Side-chain swaps in a nanobody against the flagellar secretion chaperone FliS

The target, FliS from Clostridia: MNTALQQNAYQNSQTAYKQASVETSSPEKLIIMLYSKAILLLHQTEKAFEEKKLEEIHNNLLRVQDIITELDRTLDMENGGEIAQNLRELYRFYYMETIKANVKKDPSFLRPVLDFLEAFRNVWIEAARISRLGAK

The starting nanobody: QLQLVESGGGLVQAGGSMRLSCAASRNIDALLVGWHRQAPGKQRELVAKIFGSFILYADSVKGRFTISRDNTKNTVYLQMNSLKVEDTAVYYCAALDFVSGPDYWGQGTQVTVSS

Computed backbone of the complex, before any changes:
């Protein structure tokens, strides 16, 4: 049971994203770093809304959109199955929420994006932990 | 481990309403939860799915069905209005854990819409 679940989790994580061509840290580590950067930018954007720094709001949300676009573009839609498809749907939905926040100048659209990114960063952290425990 | 228990099915006349519930044995905040249905002799099909504020409906139920969640009760609901005979099926709750796959499935609840 646990071994089969650990193997499925590792395979699902690996097949959801295309293999990196550069030999660096693990793909999960890079994904977690992108999530962390987007989360930081969104917190900074919430602060910028409080301070009415419109240029900072715009620039930060463009950077968040670039991060979500990169996560979306690197999905392996050919081999990632239903996981990749569902992730793409989520990325495209939350991308649009950042657009709404900027266009409407309304920070309330950012909280759902933060909640999503925090939940999925935790998913990837847990997947990486399980992969290390099952690597034998 | 995740257990899903559906409830709320039964018999209803066409044009009527019914609410299905899916109670999960643990927190569902990071799960993609959905309702699927299988009519006799047909393949199982997606009805609706929810993750946070993201919701998606099958075209055949859009405007008539509403999916919602109550995180304090670890429960997902399907409110079905303007029911049609073709909505008759066994309705299954399913959850996708993006880490562990495969999907977790409930036992199903029968919904029968009579003309």
């Amino acid at each position: 049971m646990n071994t089969a679940l650990q193997q499925n989790a590792y395979q699902n994580s690996q097949t959801a994203y295309k293999q990196a061509s550069v030999e660096t840290s693990s793909p999960e580590k890079l994904i977690i770093m992108l999530y962390s950067k987007a989360i930081l930018l969104l917190h900074q954007t919430e602060k910028a809304f409080e301070e009415k720094k419109l240029e900072e709001i715009h620039n930060n949300l463009l950077r968040v959109q670039d991060i979500i676009t990169e996560l979306d573009r690197t999905l392996d839609m050919e081999n990632g199955g239903e996981i990749a498809q569902n992730l793409r749907e989520l990325y495209r939905f939350y991308y649009m929420e950042t657009i709404k926040a900027n266009v409407k100048k309304d920070p309330s659209f950012l909280r759902p994006v933060l909640d999503f990114l925090e939940a999925f960063r935790n998913v990837w952290i847990e997947a990486a932990r399980i992969s290390r425990l099952g690597a034998k | 481990q995740l257990q899903l228990v559906e409830s709320g099915g039964g018999l209803v006349q066409a044009g009527g309403s019914m609410r299905l519930s899916c109670a999960a044995s643990r927190n569902i905040d990071a799960l993609l939860v959905g309702w699927h249905r299988q009519a006799p002799g047909k393949q199982r099909e997606l009805v609706a799915k929810i993750f946070g504020s993201f919701i998606l409906y099958a075209d055949s139920v859009k405007g008539r069905f509403t999916i919602s969640r109550d995180n304090t009760k670890n429960t997902v609901y399907l409110q079905m209005n303007s029911l049609k005979v073709e909505d008759t099926a066994v309705y299954y709750c399913a959850a996708l854990d993006f880490v562990s796959g495969p999907d977790y499935w409930g036992q199903g609840t029968q919904v029968t819409v009579s003309s």

The site is mostly helical. FliS offers a hydrophobic surface that includes Ile83, Leu87, Leu90, Phe93, Tyr94, Phe116, Phe120 and Val123, interspersed with polar and acidic residues. The nanobody meets it with Leu32 from CDR1, with Lys49, Phe51, Ser53 and Phe54 from CDR2, and with Leu96, Phe98 and Val99 from CDR3. Numbering runs sequentially along each chain and follows no antibody scheme.

All structures and binding outcomes here are computational estimates, and none has been measured. Every swap is in the nanobody, and each mutant is built on and compared with the template, meaning the best design so far.

What happens with V99A and G101S together? In CDR3, Val99 rests against the target's Val123, while Gly101 only grazes its Asn12. The mutant ranks lower, so the starting design remains the template. Ala99 makes a backbone hydrogen bond with FliS Ala9, Ser101 meets FliS Asn8, and the nanobody's Ser53 loses a hydrogen bond to FliS Tyr94. The new contacts may not repay the lost valine packing, though the swaps cannot be judged separately.

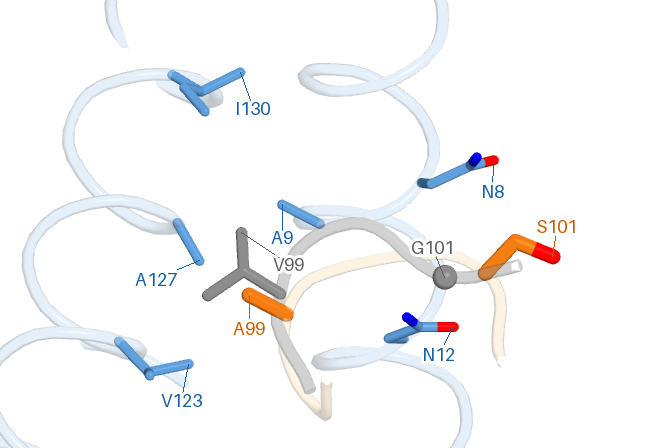
V99A and G101S near FliS Asn8, Ala9, Asn12 and Val123, with old side chains gray, new ones orange and target residues blue. The close-ups each come from a single predicted structure, whose polar contacts are dashed; some don't hold up in repeat predictions, and the text doesn't count them.

How does the CDR2 pair F54Y and L56G fare? Phe54 lies against the target's Glu89, Leu90, Phe93 and Tyr94, and Leu56 just brushes that glutamate. Predicted binding is about the same, and neither swap is kept. Tyr54 hydrogen-bonds to Glu89 and still covers Leu90 and Phe93, while Gly56 makes no lasting contact. The retained aromatic ring probably preserves the packing that matters.

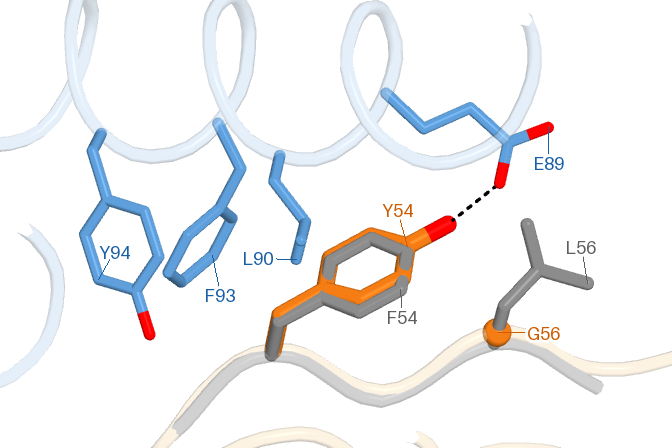
F54Y and L56G beside FliS Glu89, Leu90, Phe93 and Tyr94.

What does L56K do? The leucine it replaces has only that glancing contact with the target's Glu89. This mutant is a far better predicted binder and becomes the template. Lys56 forms a salt bridge with Glu89, which suggests that a long, positive side chain can use an acidic neighbour that offers leucine little.

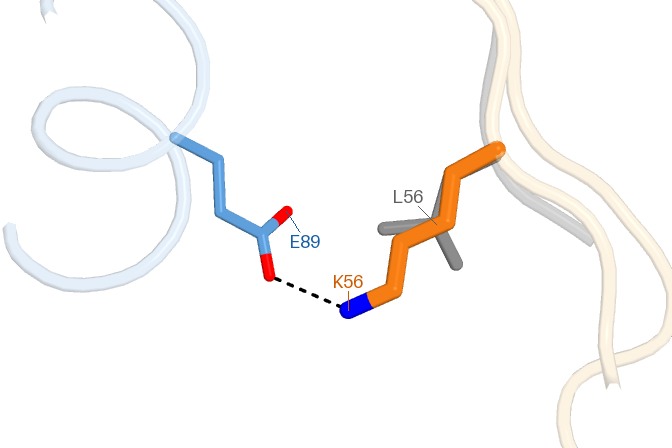
L56K beside FliS Glu89.

What comes of combining S53I with L96K? Ser53 in CDR2 hydrogen-bonds to the target's Tyr94, and Leu96 in CDR3 sits against its Ile83 and Asn86. The predicted loss is large, and both swaps are dropped. The mutant cannot be placed reliably on FliS, so its contacts are unknown. Losing the serine hydroxyl could be responsible, as could putting a charge against a hydrophobic residue.

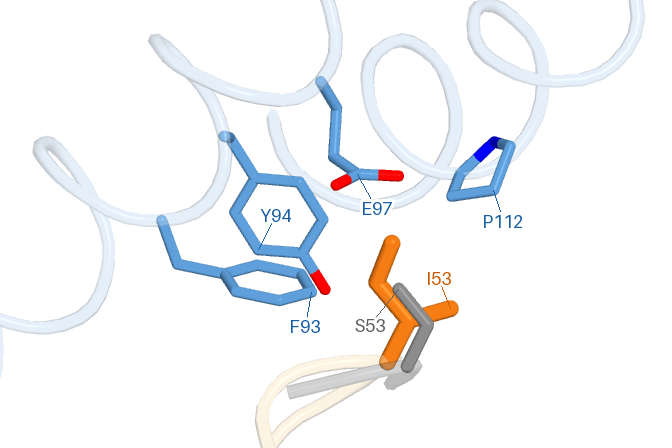
S53I, laid onto the template's pose, near FliS Phe93, Tyr94, Glu97 and Pro112.

What about F54Y alone? In the current template, Phe54 touches the target's Glu89, Leu90, Phe93 and Tyr94, with a backbone hydrogen bond to the last. The ranking hardly moves, and phenylalanine stays. Tyrosine again bonds to Glu89 and keeps its ring against Leu90 and Phe93. The added hydroxyl seems to be tolerated, with its new bond perhaps offsetting the lost contact with Tyr94.

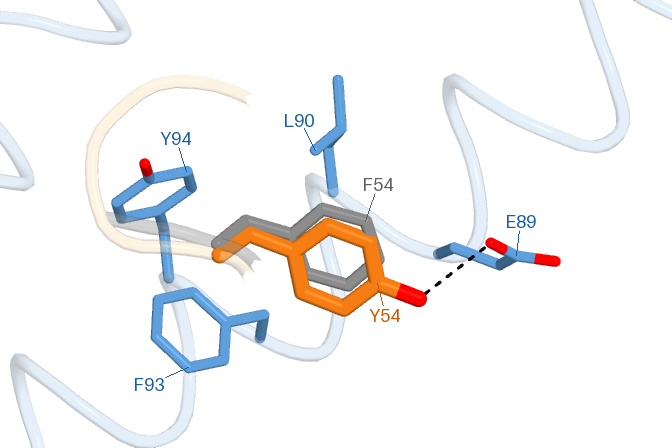
F54Y among FliS Glu89, Leu90, Phe93 and Tyr94.

How does D103T compare? Asp103 in CDR3 sits close to the target's Glu82, which is also negative. Predicted binding is stronger, and Thr103 joins Lys56 in the template. The threonine hydrogen-bonds to Glu82. Relief from charge repulsion is a likely reason for the gain, although this mutant alone cannot separate that from the new bond.

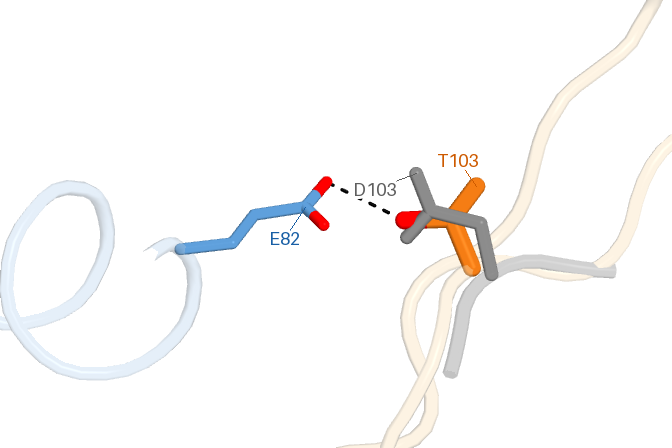
D103T next to FliS Glu82.

What is the effect of S53D? Ser53 holds the target's Tyr94 through both side-chain and backbone hydrogen bonding. The mutant is a poorer predicted binder and is set aside. Asp53 rests against FliS Phe93 and Pro112, and the bonds to Tyr94 are gone. A carboxylate probably gets little from these nonpolar neighbours in return for the water it must shed.

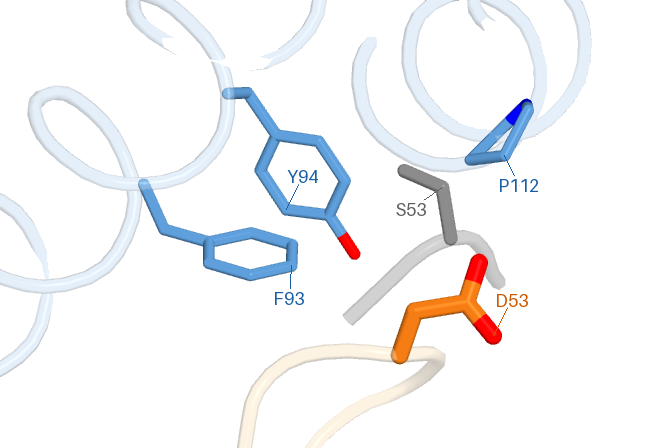
S53D near FliS Phe93, Tyr94 and Pro112.

Where does K49Y rank? Lys49 in CDR2 makes a hydrogen bond to the target's Asn86 and a salt bridge with its Glu89. The mutant ranks far lower, so lysine is retained. Tyr49 hydrogen-bonds to both of the same partners, but a neutral side chain cannot form the salt bridge. That points to the charge as important, though the bulk of the ring may also count.

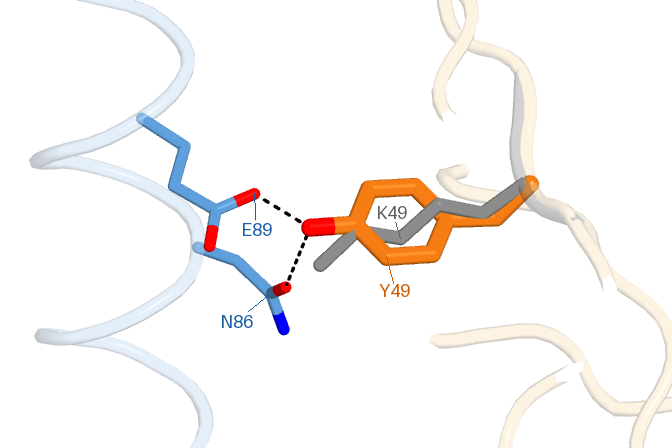
K49Y with FliS Asn86 and Glu89, the template laid onto the mutant's pose.

What follows from F54H? Here Phe54 lies across the target's Glu89, Leu90 and Phe93. Predicted binding is much weaker, and the template stands. His54 still reaches Leu90 and Phe93 but no longer Glu89. Its smaller, more polar ring is presumably a poor cover for a hydrophobic patch that accepts either phenylalanine or tyrosine.

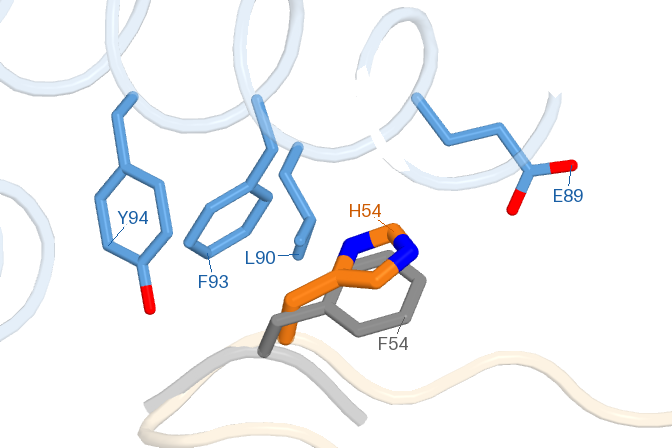
F54H beside FliS Glu89, Leu90, Phe93 and Tyr94.

How does the interface respond to F98L? Phe98 in CDR3 nestles among the target's Ile83, Asn86 and Phe120. The result is a predicted loss, and the swap is left behind. Leu98 touches the same residues and FliS Leu87 too, but the nanobody's Leu96 comes away from Ile83 and Asn86, and its Val99 trades FliS Glu126 for Trp124. The phenyl ring may help seat the surrounding loop.

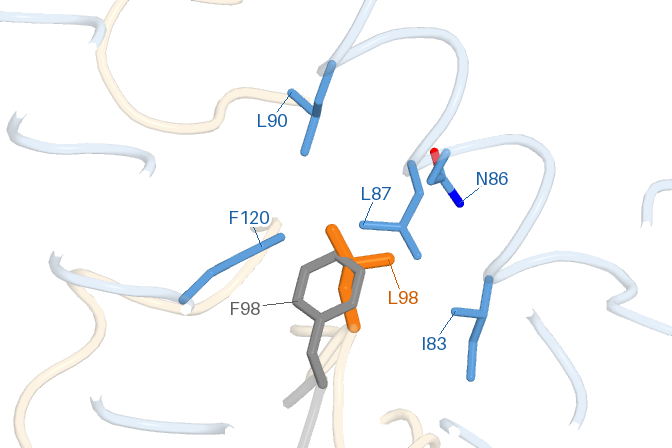
F98L among FliS Ile83, Asn86, Leu87, Leu90 and Phe120, the template laid onto the mutant's pose.

What does T103P change? Thr103 donates a hydrogen bond to the target's Glu82. The mutant ranks about level with the template, which keeps threonine. Pro103 simply leans against Glu82, with no hydrogen bond. This suggests that the earlier predicted gain at this position comes mainly from removing the negative charge.

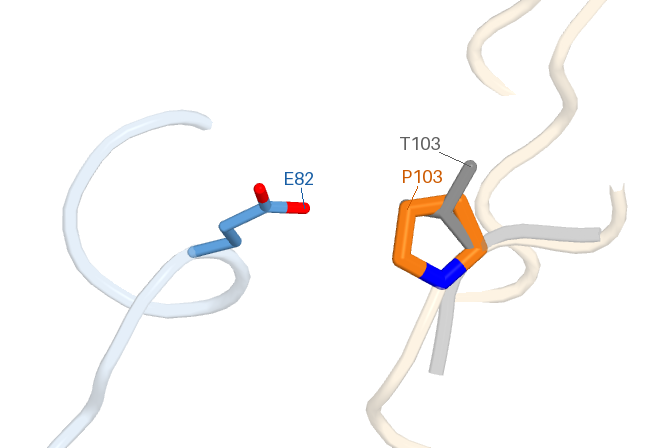
T103P beside FliS Glu82, the template laid onto the mutant's pose.

What happens when S53R accompanies F54W? Ser53 bonds to the target's Tyr94, and Phe54 covers its Glu89, Leu90 and Phe93. This is a far poorer predicted binder, and neither swap goes forward. Arg53 meets FliS Phe93 and Pro112 and keeps only the backbone bond to Tyr94, while Trp54 retains the old ring's partners. Elsewhere in the nanobody, Lys49 loses its salt bridge and Phe51 its backbone bond to Tyr94. The added bulk may displace CDR2, but neither swap can be singled out.

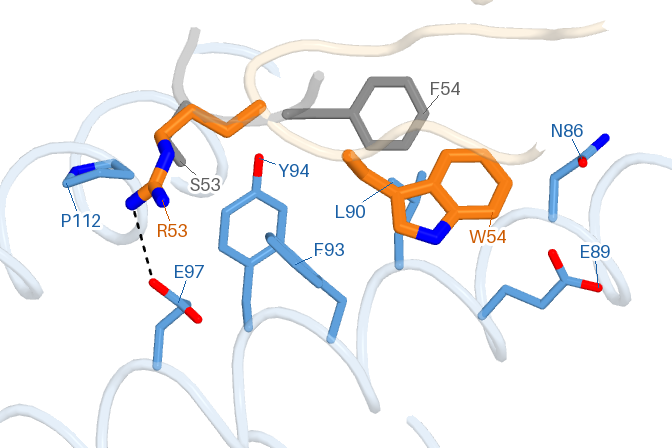
S53R and F54W near FliS Glu89, Leu90, Phe93, Tyr94 and Pro112.

How does G52V fare? Gly52 in CDR2 makes only faint contact with the target's Tyr94. Predicted binding is essentially unchanged, so glycine remains. Val52 reaches FliS Asp115, while the nanobody's Phe51 loses its backbone bond to Tyr94. There appears to be room for a side chain here, with the gained and lost contacts perhaps cancelling.

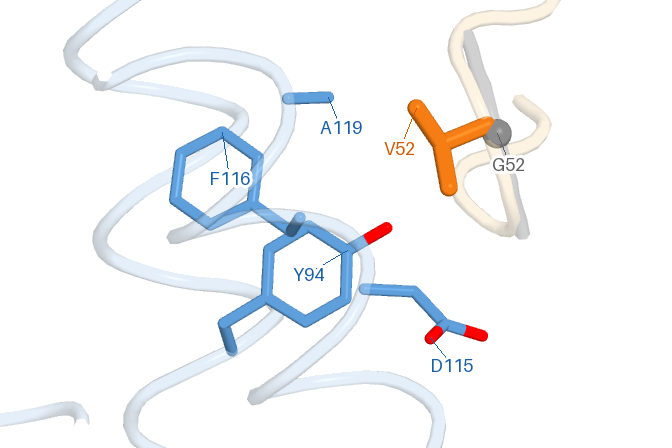
G52V near FliS Tyr94, Asp115, Phe116 and Ala119, the template laid onto the mutant's pose.

What does K49A do? The lysine in question links the target's Asn86 and Glu89. Predicted binding is far weaker, and the swap is discarded. No dependable arrangement of the complex emerges, so there are no new contacts to read. Alanine can supply neither the hydrogen bond nor the salt bridge, and together with the tyrosine result this argues for a positive charge here.

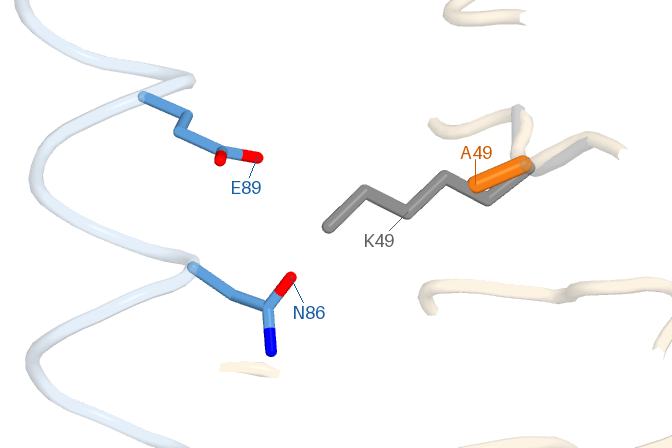
K49A, laid onto the template's pose, with FliS Asn86 and Glu89.

Where does F54L place? It replaces the ring that sits on the target's Glu89, Leu90 and Phe93 with a branched aliphatic group. The mutant ranks much lower, and Phe54 stays. Leu54 touches the same residues, so the contacts explain little, although the nanobody's Val99 does part from FliS Glu126. Taken with histidine and tyrosine, the result suggests a need for a broad, flat, largely nonpolar ring.

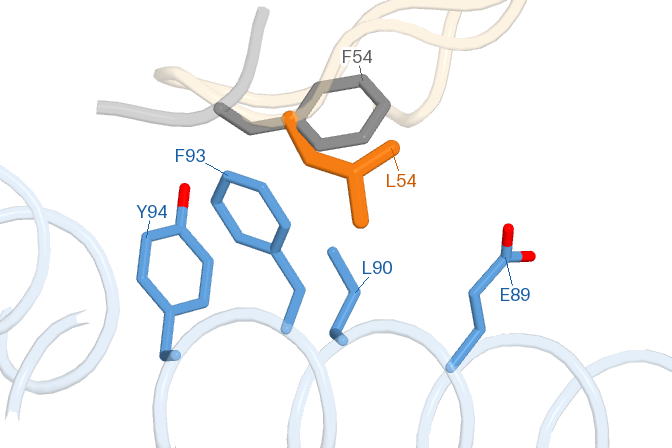
F54L among FliS Glu89, Leu90, Phe93 and Tyr94.

What comes of pairing F51R with P102R? Phe51 in CDR2 lies against the target's Leu90, Phe116 and Phe120 and makes a backbone bond to its Tyr94, while Pro102 in CDR3 has no consistent partner. The pair brings a predicted gain, and both swaps enter the template. Arg51 forms a salt bridge with FliS Asp115 and still touches Phe120, whereas Arg102 finds no lasting contact. The nanobody's Phe98 gains a backbone bond to FliS Ser13, and its Ser53 loses the backbone bond to Tyr94. The salt bridge is a plausible contributor, but neither swap is tested alone, so the credit belongs to the pair.

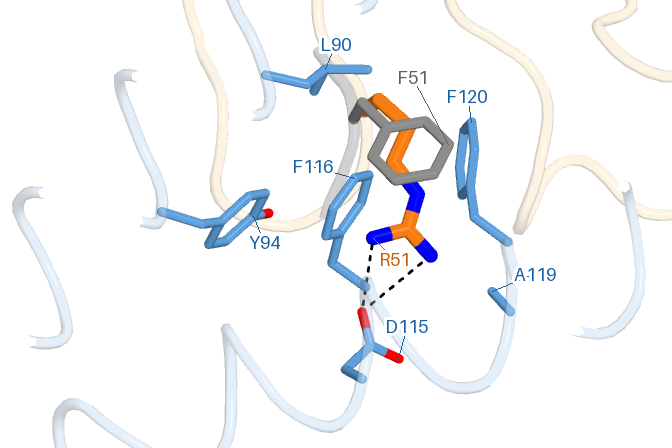
F51R near FliS Leu90, Tyr94, Asp115, Phe116 and Phe120.

What is the effect of L32R? Leu32 in CDR1 rests on the target's Asn86. The predicted loss is large, and leucine is kept. The mutant has no trustworthy placement on FliS, leaving the cause uncertain. Arginine may be too long and too charged for a spot where the nanobody's Lys49, Leu96 and Phe98 already crowd around Asn86.

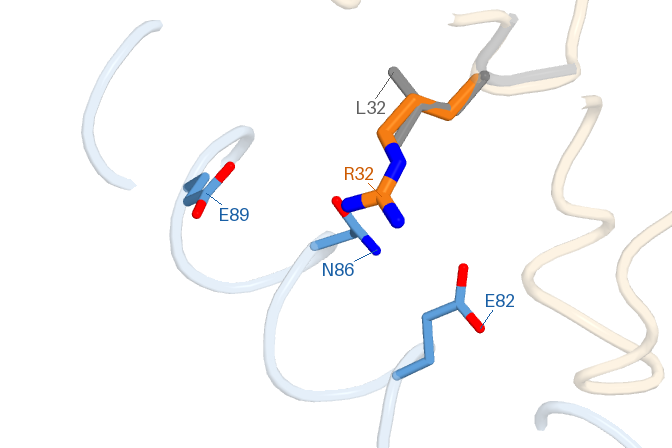
L32R, laid onto the template's pose, near FliS Glu82, Asn86 and Glu89.

How does T103S compare? Thr103 offers its hydroxyl to the target's Glu82. The two designs rank about equally, and the template is unchanged. Ser103 makes the same hydrogen bond, so threonine's methyl group seems dispensable. Serine, threonine and proline all fit the idea that avoiding a negative charge matters most here.

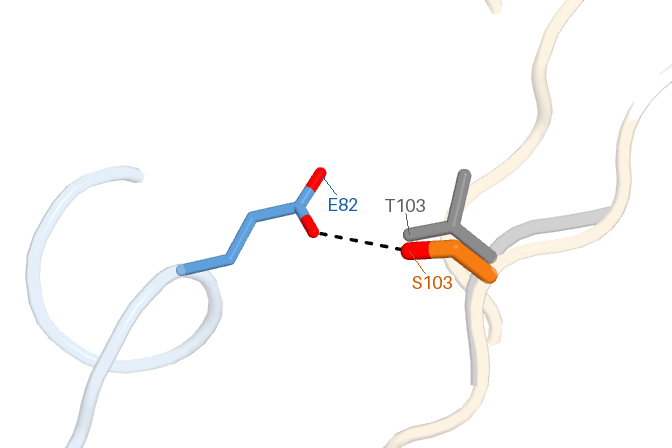
T103S next to FliS Glu82.

The best design overall carries F51R, L56K, P102R and D103T. It is a far better predicted binder than the start, and its interface is modelled with confidence.

Its sequence is: QLQLVESGGGLVQAGGSMRLSCAASRNIDALLVGWHRQAPGKQRELVAKIRGSFIKYADSVKGRFTISRDNTKNTVYLQMNSLKVEDTAVYYCAALDFVSGRTYWGQGTQVTVSS

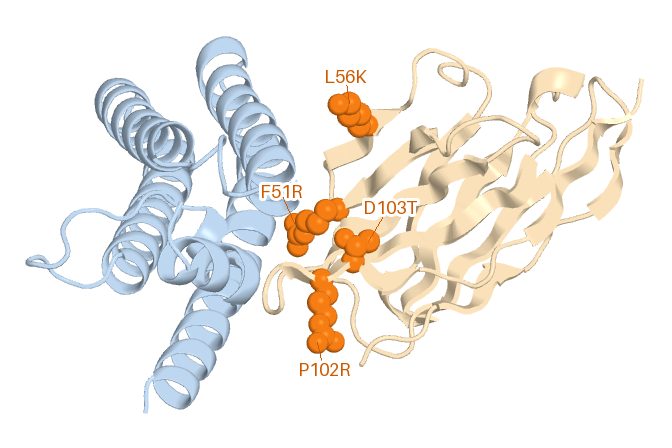
The whole final complex, with FliS pale blue, the nanobody pale orange and the side chains that differ from the start as orange spheres.

Against FliS, the predictions favor a binder that covers the hydrophobic helical surface and complements the acidic residues around it. On the nanobody, that means lysines at 49 and 56 facing the target's Glu89, and a small, uncharged residue at 103 beside its Glu82. Arg51, which reaches the target's Asp115, is favored in combination with Arg102.

For packing, the predictions favor phenylalanine or tyrosine at nanobody position 54, over the target's Leu90 and Phe93, and phenylalanine at 98, against its Ile83 and Phe120. They also support keeping the nanobody's Leu32 on the target's Asn86 and its Ser53 bonded to the target's Tyr94. The nanobody's Leu96 and Val99 extend the packing, though each is changed only alongside another swap.

The changes to avoid in the nanobody, by these same predictions, are removing Lys49, shrinking the side chains at 54 or 98, placing aspartate at 53 or 103, and enlarging 53 and 54 together. Positive charge appears useful where it can reach an acidic partner, while the mutants that put it in place of Leu32 or Leu96, the latter together with S53I, rank far lower.